# Minibinder variants against phosphoribosylglycinamide formyltransferase

The target is phosphoribosylglycinamide formyltransferase from a Chloroflexota bacterium.

Target sequence: MRGALSPLRVGVLVSGAGTNLQALLDAAREPRYPARIVLVGCNRADVAAIGRAQSAGVPVCLVDRATVPERVERQRHLLVALRSADVELVVLAGYDEILVPEFVAAYSGRILNTHPSLLPAFGGTMHAVAQALEHGVKVTGCTIHLVTDDLDNGPILLQECLEVRDDDDVASLQARIREREHRLLPRAVSAFAEGRVRVEGRRARVIKSDQ

Starting binder sequence: MTKNGDTLEVFELPEGWSKVVFRKGGKVVIFLLRALRKDVEELVSKLDGTDEEMFADVVKYLRDLMKQ

Predicted complex (target, then binder):
């Protein structure tokens, strides 16, 4: 269904460095990758993710918090931009705002997020890596999940665990978690594009690709 | 261009990029795309609608320029 001839149109929302955006951009350079990044939305000026989008030739819709101070209004503009670009899947890749109900409803079942923990552990926070370290967990990881109305409660598509080392700090643990995210997120988007995601109530299953 | 006090401006950026600035009620939405200023302005010149329809129409017409 989806492939190089009719790739899934993906919009990515970012607020910062954009390393997960970069992983998707890199994956989409491959001729057989079944998705294309067609729009990047950003709520902060002067963040590295904007340069990553520009270097890849992907247009940016910037709704800077300084010049559009209300979250509902920023997200309404992003929603119009996404719909007008015929975006079929929205990926939250370091986007630092809770999505308003209007946004979630418009893309119901078609929003992916990454979270740097093994959900449900350390969910609903922007500080999951620091909290995992402070709590002293020996195993953590990252989660790719669908977004519903609740923070980090949507059906889980993929997870990958990793060992917390005795000498880890926030930066080192976050870097190792990001390495997993960079592999998992392109896989989740590919699975979605190929119609390999099955959602049954609260559970999601990713069907293996035949290649 | 100006309509009902709202403005849409197109600026040239280096390396074949353009910046489209939408101003509505003191609020600013910016669109960055890899297209020549003249091509963006040509598409914008075809707009005919309300302020909200104008933003959607701009994004829709710019979609073709964003294809690779």
């Amino acid at each position: 269904m989806r492939g190089a001839l009719s790739p899934l149109r993906v919009g990515v929302l970012v607020s910062g460095a954009g390393t997960n955006l970069q992983a998707l951009l890199d994956a989409a350079r491959e001729p057989r990758y079944p998705a294309r990044i067609v729009l990047v939305g950003c709520n902060r000026a002067d963040v590295a993710a904007i340069g990553r989008a520009q270097s890849a030739g992907v247009p940016v819709c910037l709704v800077d918090r300084a010049t559009v101070p209300e979250r509902v209004e920023r997200q309404r503009h992003l929603l119009v931009a996404l719909r007008s670009a015929d975006v079929e899947l929205v990926v939250l890749a370091g986007y630092d705002e809770i999505l308003v109900p209007e946004f979630v409803a418009a893309y119901s079942g078609r929003i992916l997020n990454t979270h740097p923990s093994l959900l449900p552990a350390f969910g609903g926070t922007m500080h999951a890596v620091a909290q995992a370290l402070e709590h002293g967990v020996k195993v953590t990881g990252c989660t790719i999940h669908l977004v519903t109305d609740d923070l980090d409660n949507g059906p889980i598509l993929l997870q990958e665990c990793l060992e917390v080392r005795d000498d880890d700090d926030v930066a080192s643990l976050q870097a190792r978690i990001r390495e997993r995210e960079h592999r998992l997120l392109p896989r989740a988007v590919s699975a979605f594009a190929e119609g390999r995601v099955r959602v049954e109530g609260r559970r999601a299953r990713v069907i293996k690709s035949d290649q | 261009m100006t309509k009902n006090g709202d403005t849409l401006e197109v600026f040239e950026l280096p390396e074949g990029w353009s910046k489209v600035v939408f101003r509505k009620g003191g609020k600013v939405v910016i669109f960055l795309l890899r297209a020549l200023r003249k091509d963006v302005e040509e598409l914008v010149s075809k707009l005919d609608g309300t302020d909200e329809e104008m933003f959607a129409d701009v994004v829709k017409y710019l979609r073709d320029l964003m294809k690779q």

All structures and binding outcomes here are computational estimates, and none has been measured.

## 1. p.Ile30Phe/p.Lys60His

The p.Ile30Phe/p.Lys60His mutant may well bind less tightly, by prediction, than the reference (the best design so far, here the starting binder). Binder Ile30 pairs its strand backbone with target Leu62 and packs against it, while helical Lys60 only grazes target Ser84. The mutant cannot be placed reliably on the target, and neither change can be singled out. Both are dropped.

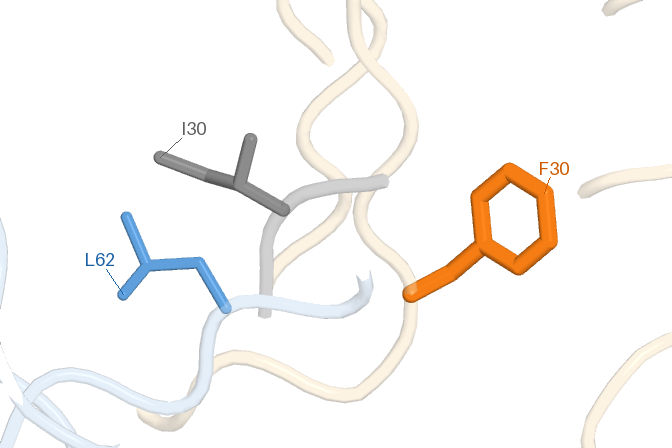
The p.Ile30Phe change near target Leu62, overlaid on the reference pose, with the old side chain gray, the new one orange and target residues blue. The close-ups each come from a single predicted structure, whose polar contacts are dashed; only those that persist from model to model count as bonds in the text.

## 2. p.Lys67Asp

The predicted consequence of p.Lys67Asp is strengthened binding. Lys67, near the binder's C-terminus, brushes the similarly charged target Arg36. Aspartate instead forms salt bridges with target Arg9 and Arg36, and binder Arg63 no longer sits close to target Arg9. Better charge pairing probably explains the gain, and this mutant becomes the reference.

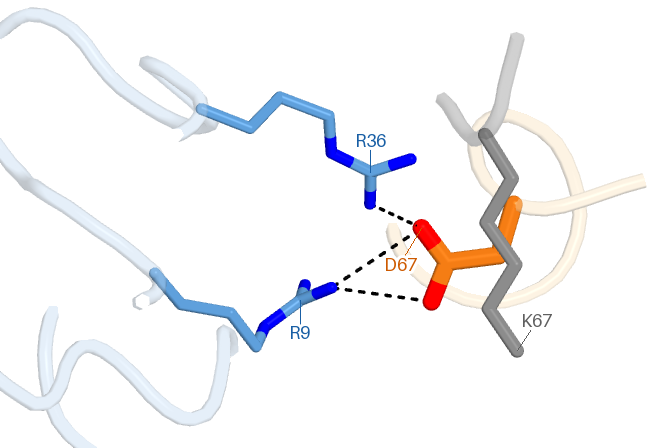
The p.Lys67Asp change with target Arg9 and Arg36.

## 3. p.Val59Glu

Introduce p.Val59Glu and what you get is a steep decline in predicted binding. Binder Val59 rests against Ala81, Ser84 and Ala85 on a target helix. Glutamate yields no dependable pose, plausibly because this largely nonpolar patch cannot compensate a buried charge. Valine stays.

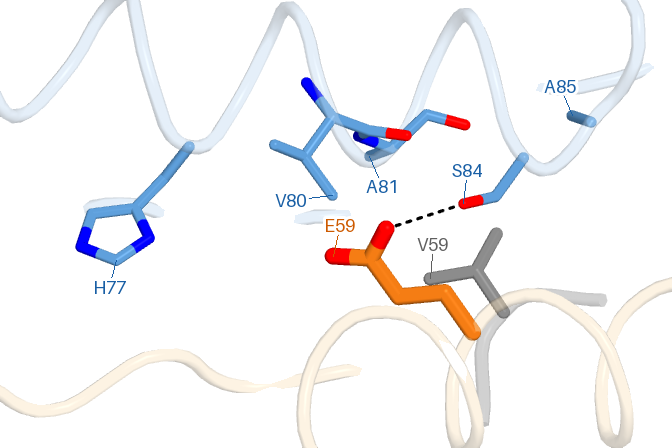
The p.Val59Glu change with target Ala81, Ser84 and Ala85.

## 4. p.Phe31Val

Relative to the reference, p.Phe31Val greatly weakens the modelled association. Phe31 projects from the binder's pairing strand onto target Cys61. Valine suits strands but is probably too short to fill this space, and the mutant's position on the target is uncertain. The change is discarded.

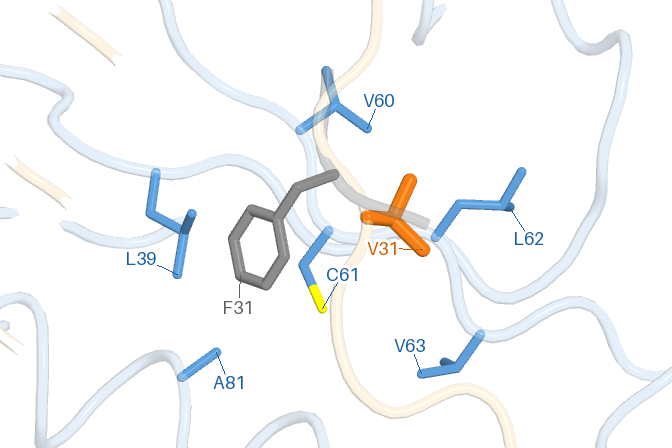
The p.Phe31Val change overlaid on the reference pose, near target Leu39, Val60 and Cys61.

## 5. p.Asp67Arg

Taken alone, p.Asp67Arg may well loosen binding, according to the prediction. It removes the binder carboxylate that bridges target Arg9 and Arg36, and no trustworthy pose emerges. Repulsion is the likely cause, since both lysine and arginine fare worse here than aspartate, which is retained.

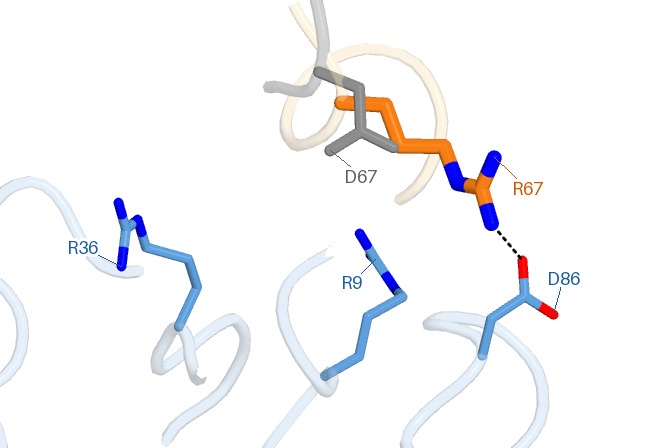
The p.Asp67Arg change with target Arg9, Arg36 and Asp86.

## 6. p.Phe31Trp

The computed consequence of p.Phe31Trp is much weaker binding. A larger ring replaces the one lying against target Cys61, and the complex is no longer modelled with confidence. With valine also disfavored, the site seems to need phenylalanine's size and shape as well as its hydrophobicity. Binder Phe31 remains.

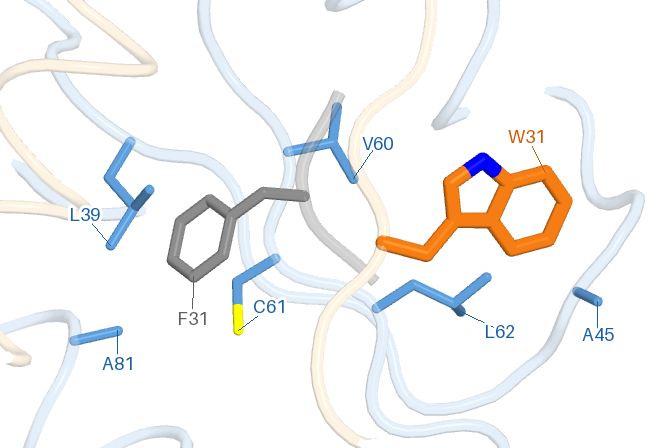
The p.Phe31Trp change overlaid on the reference pose, near target Leu39, Cys61 and Ala81.

## 7. p.Phe55Ser

Introduce p.Phe55Ser and expected binding falls sharply. Phe55 reaches from the binder's second helix to cover target His77, Val80 and Ala81. Small, polar serine presumably leaves that surface bare, although there is no reliable mutant pose to inspect. The reference stands.

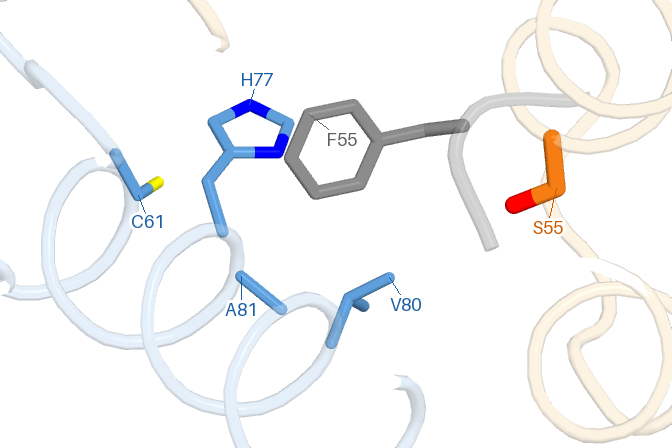
The p.Phe55Ser change with target Cys61, His77, Val80 and Ala81.

## 8. p.Asp6Met/p.Gly26Lys

Relative to the reference, p.Asp6Met/p.Gly26Lys greatly strengthens the predicted association. Binder strand position 6 makes no lasting target contact with either side chain, and loop position 26 skims target Thr67 before and after. Elsewhere, binder Leu32 gains packing with target Gln54, binder Glu52 meets target Val80, and binder Met66 adds a backbone hydrogen bond to target Arg36. The benefit looks indirect and cannot be assigned to either change. Both enter the reference.

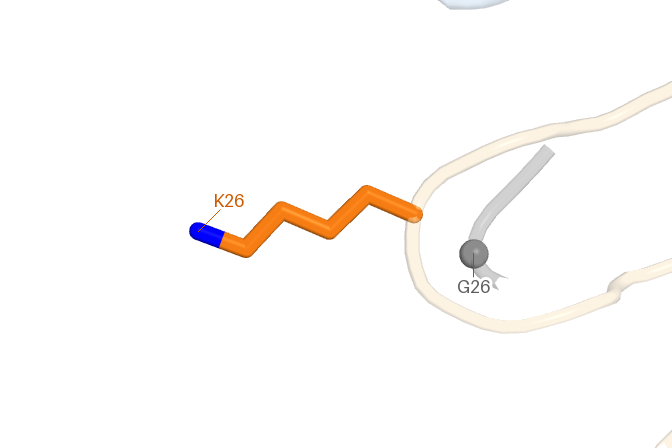
The p.Gly26Lys change, with no target residue near enough to draw.

## 9. p.Leu8Ile

On its own, p.Leu8Ile is predicted to leave binding about as tight as the reference's. Neither isomer engages the target consistently from the binder's second strand. Binder Arg63 loses its packing against target Ala85 at no apparent cost. Leucine is kept.

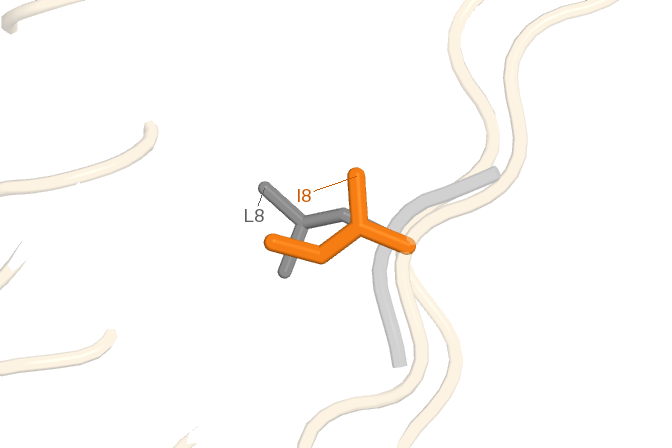
The p.Leu8Ile change, with no target residue in drawing range.

## 10. p.Arg34Lys/p.Asp51Pro

The modelled consequence of p.Arg34Lys/p.Asp51Pro is stronger binding. Neither binder position holds a steady target contact before or after, so contacts do not explain the result. Lys34 preserves a strand's positive charge, and Pro51 might stiffen the beginning of the second helix, but their effects are not separated. The reference takes both changes.

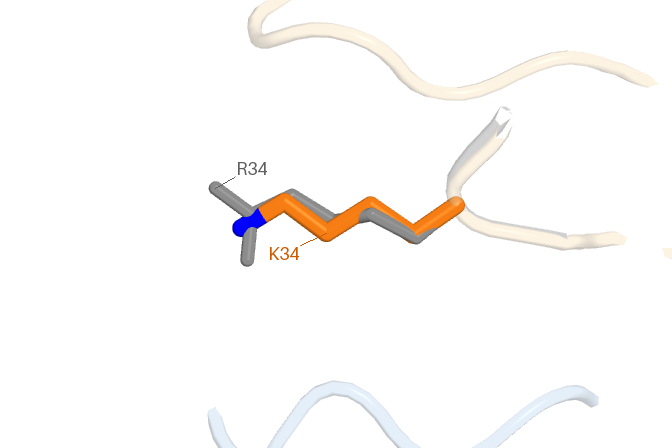
The p.Arg34Lys change, too far from the target for any of its residues to appear.

## 11. p.Trp17Tyr/p.Lys27Gln

Introduce p.Trp17Tyr/p.Lys27Gln and the result is a decline in computed binding. Binder Trp17 lies across target Gln54 and Gly57; tyrosine keeps the Gln54 packing and hydrogen-bonds to that residue's backbone, but leaves Gly57. Binder Lys27 forms a salt bridge with target Glu73, whereas glutamine contacts target Val68 and hydrogen-bonds to target His77. These contacts, and others gained elsewhere, apparently do not make up for the broad ring, the charge pair or both. Neither change is kept.

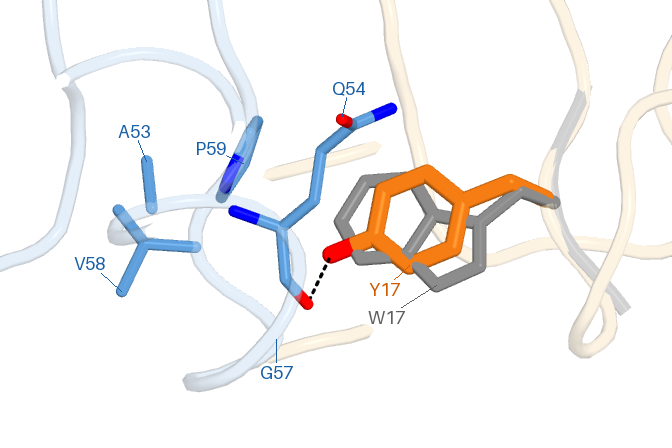
The p.Trp17Tyr change with target Gln54, Gly57, Val58 and Pro59.

## 12. p.Lys26Asp/p.Val59Ile

Compared with the reference, p.Lys26Asp/p.Val59Ile weakens the predicted association. Binder position 26 still only grazes target Thr67, and Ile59 meets target Ala81, Ser84 and Ala85 just as valine does. The contacts do not reveal whether charge reversal or extra bulk is responsible. The pair is set aside.

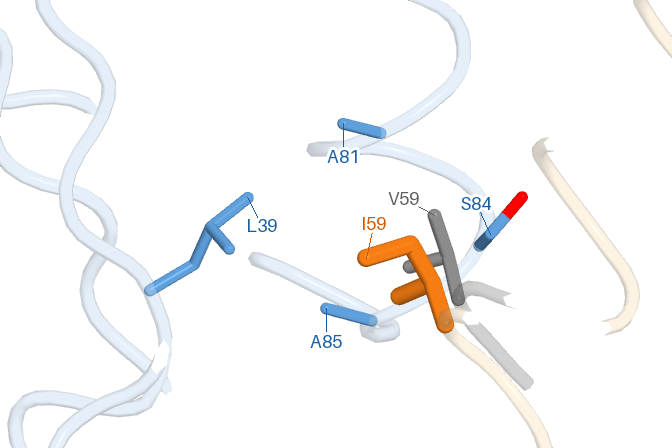
The p.Val59Ile change with target Leu39, Ala81, Ser84 and Ala85.

## 13. p.Leu13Met/p.Leu33Arg

The p.Leu13Met/p.Leu33Arg mutant may well bind far less tightly than the reference, as modelled. Binder position 13 loses a glancing contact with target Gln54, and position 33 gains one with target Pro59. Binder Lys60 and Arg63 even add packing, so the contacts explain little. Losing these strand leucines may disturb the binder's own core. Both leucines stay.

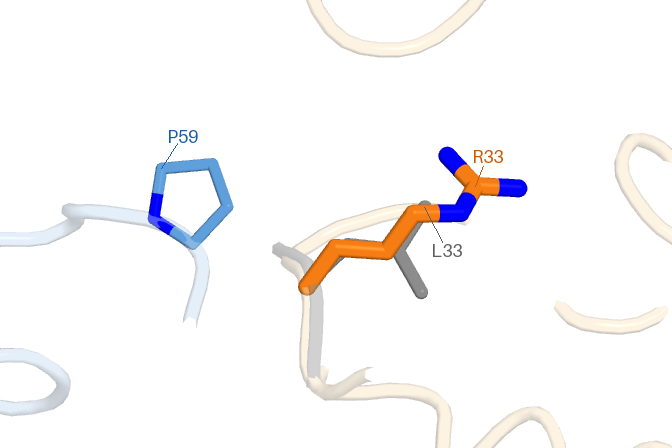
The p.Leu33Arg change with target Pro59.

## 14. p.Lys26Tyr/p.Arg63Tyr

The expected consequence of p.Lys26Tyr/p.Arg63Tyr is greatly weakened binding. Binder position 26 remains marginal, while position 63 trades a salt bridge with target Asp86 for packing against target Val38. Binder Val28 gains backbone pairing with target Thr67, but binder Glu52, Leu62 and Met66 lose contacts. The missing salt bridge is a plausible cause, though it is not tested separately. The reference is unchanged.

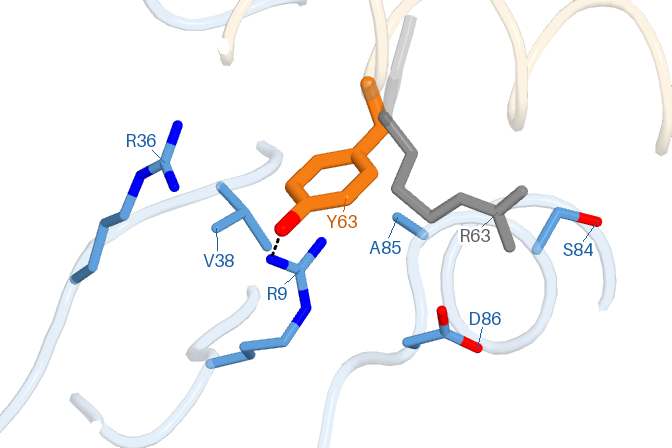
The p.Arg63Tyr change with target Val38, Ala85 and Asp86.

## 15. p.Val29Trp/p.Leu32Val

Introduce p.Val29Trp/p.Leu32Val and predicted binding drops steeply. Binder Val29 fits against target Val63 and His77, while binder Leu32 touches target Gln54 and Val60 and pairs with the latter's backbone. The mutant has no convincing placement. Crowding at position 29, lost reach at position 32 or both could upset the strand pairing. Neither change goes forward.

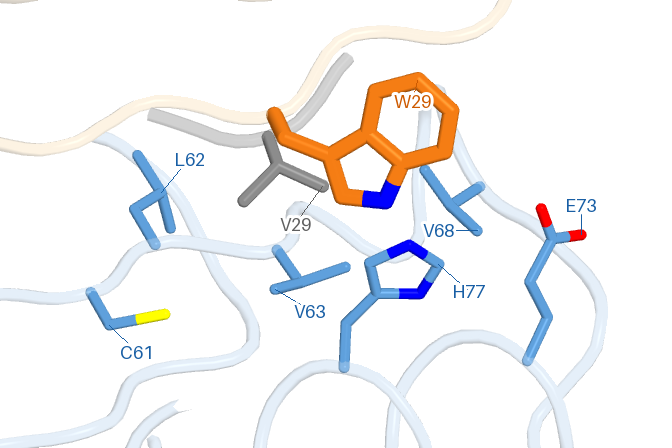
The p.Val29Trp change with target Val63, Glu73 and His77.

## 16. p.Val59Ile

Relative to the reference, p.Val59Ile leaves the computed association about the same. Isoleucine keeps the contacts with target Ala81, Ser84 and Ala85, although binder Met66 slips off target Val38. This tolerance suggests that the loss in mutant 12 comes from p.Lys26Asp, alone or in combination. The reference keeps valine.

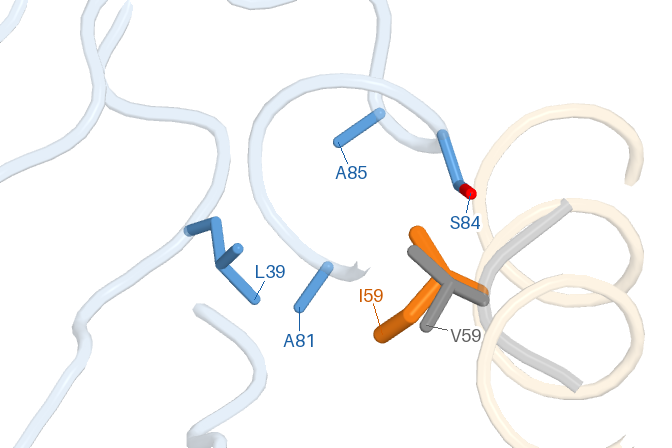
The p.Val59Ile change beside target Leu39, Ala81, Ser84 and Ala85.

## 17. p.Met66Arg

Taken alone, p.Met66Arg is expected to give looser binding than the reference. Binder Met66 nestles among target Arg36, Val38 and Pro59. Arginine keeps the Pro59 contact and the backbone hydrogen bond to Arg36, and adds a bond to the backbone of target Ile37. However, it loses the other packing and brings positive charge close to target Arg36, which probably outweighs the new bond. Methionine stays.

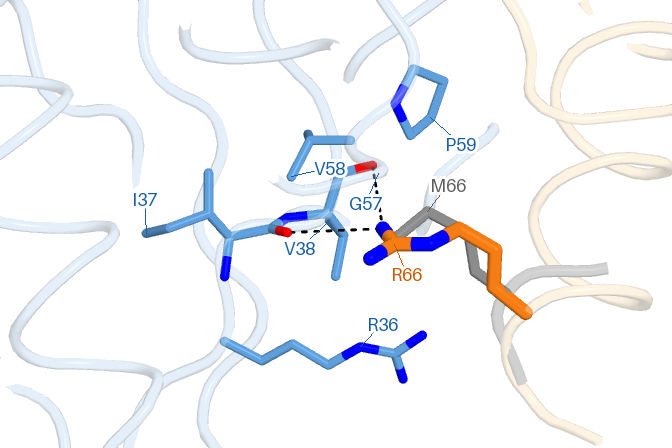
The p.Met66Arg change with target Arg36, Ile37, Val38 and Pro59.

## 18. p.Leu62Ala

The predicted consequence of p.Leu62Ala is much stronger binding. Both side chains touch target Pro59 from the binder's second helix. With alanine, binder Trp17 also reaches target Val58, and binder Phe31 gains packing with target Leu39 and Pro59. The smaller, helix-friendly residue may let these rings settle closer. This mutant becomes the reference.

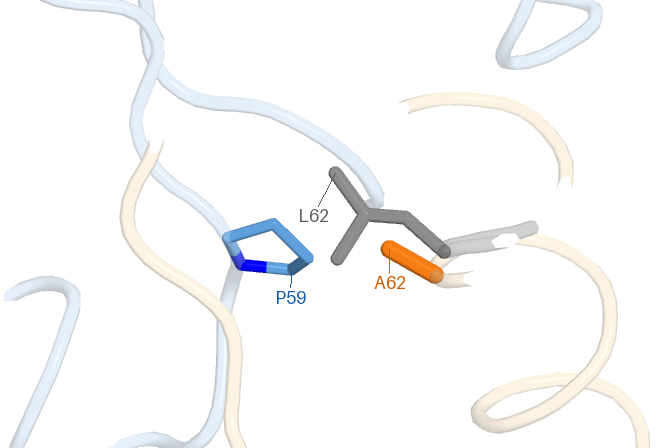
The p.Leu62Ala change with target Pro59.

## What the predictions favor

The best design overall is mutant 18, which carries p.Asp6Met/p.Gly26Lys/p.Arg34Lys/p.Asp51Pro/p.Leu62Ala/p.Lys67Asp and is predicted to bind far better than the starting binder.

Final sequence: MTKNGMTLEVFELPEGWSKVVFRKGKKVVIFLLKALRKDVEELVSKLDGTPEEMFADVVKYARDLMDQ

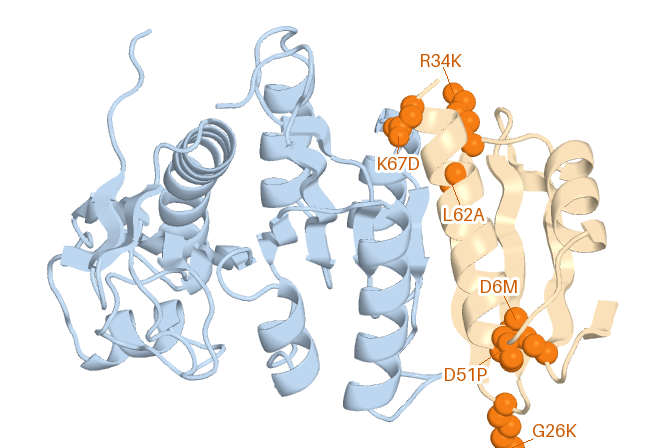
The final complex, with the target pale blue, the binder pale orange and side chains that differ from the start shown as orange spheres.

The predictions favor a binder strand that pairs with target Leu62 and Val60 through the backbones of Ile30 and Leu32, surrounded by closely fitted nonpolar side chains. Binder position 31 does best with phenylalanine. Against the target helix, the favored binder residues are aromatic Phe55 and either valine or isoleucine at 59. Near target Pro59, they are a small alanine at 62 and an uncharged methionine at 66.

Around this core, the models favor complementary charges, most clearly binder Asp67 against target Arg9 and Arg36. Binder Arg63 and Lys27 pair with target Asp86 and Glu73, respectively, although their value, like that of binder Trp17, Val29 and Leu32, is inferred from paired changes. Binder Met6, Lys26, Lys34 and Pro51 also come in favorable pairs, despite little or no target contact.

The predictions argue against a smaller or larger side chain at binder position 31, a small polar one at 55, an acid at 59 or probably 26, positive charge at 66 or 67, and replacing Leu13 and Leu33 together with methionine and arginine.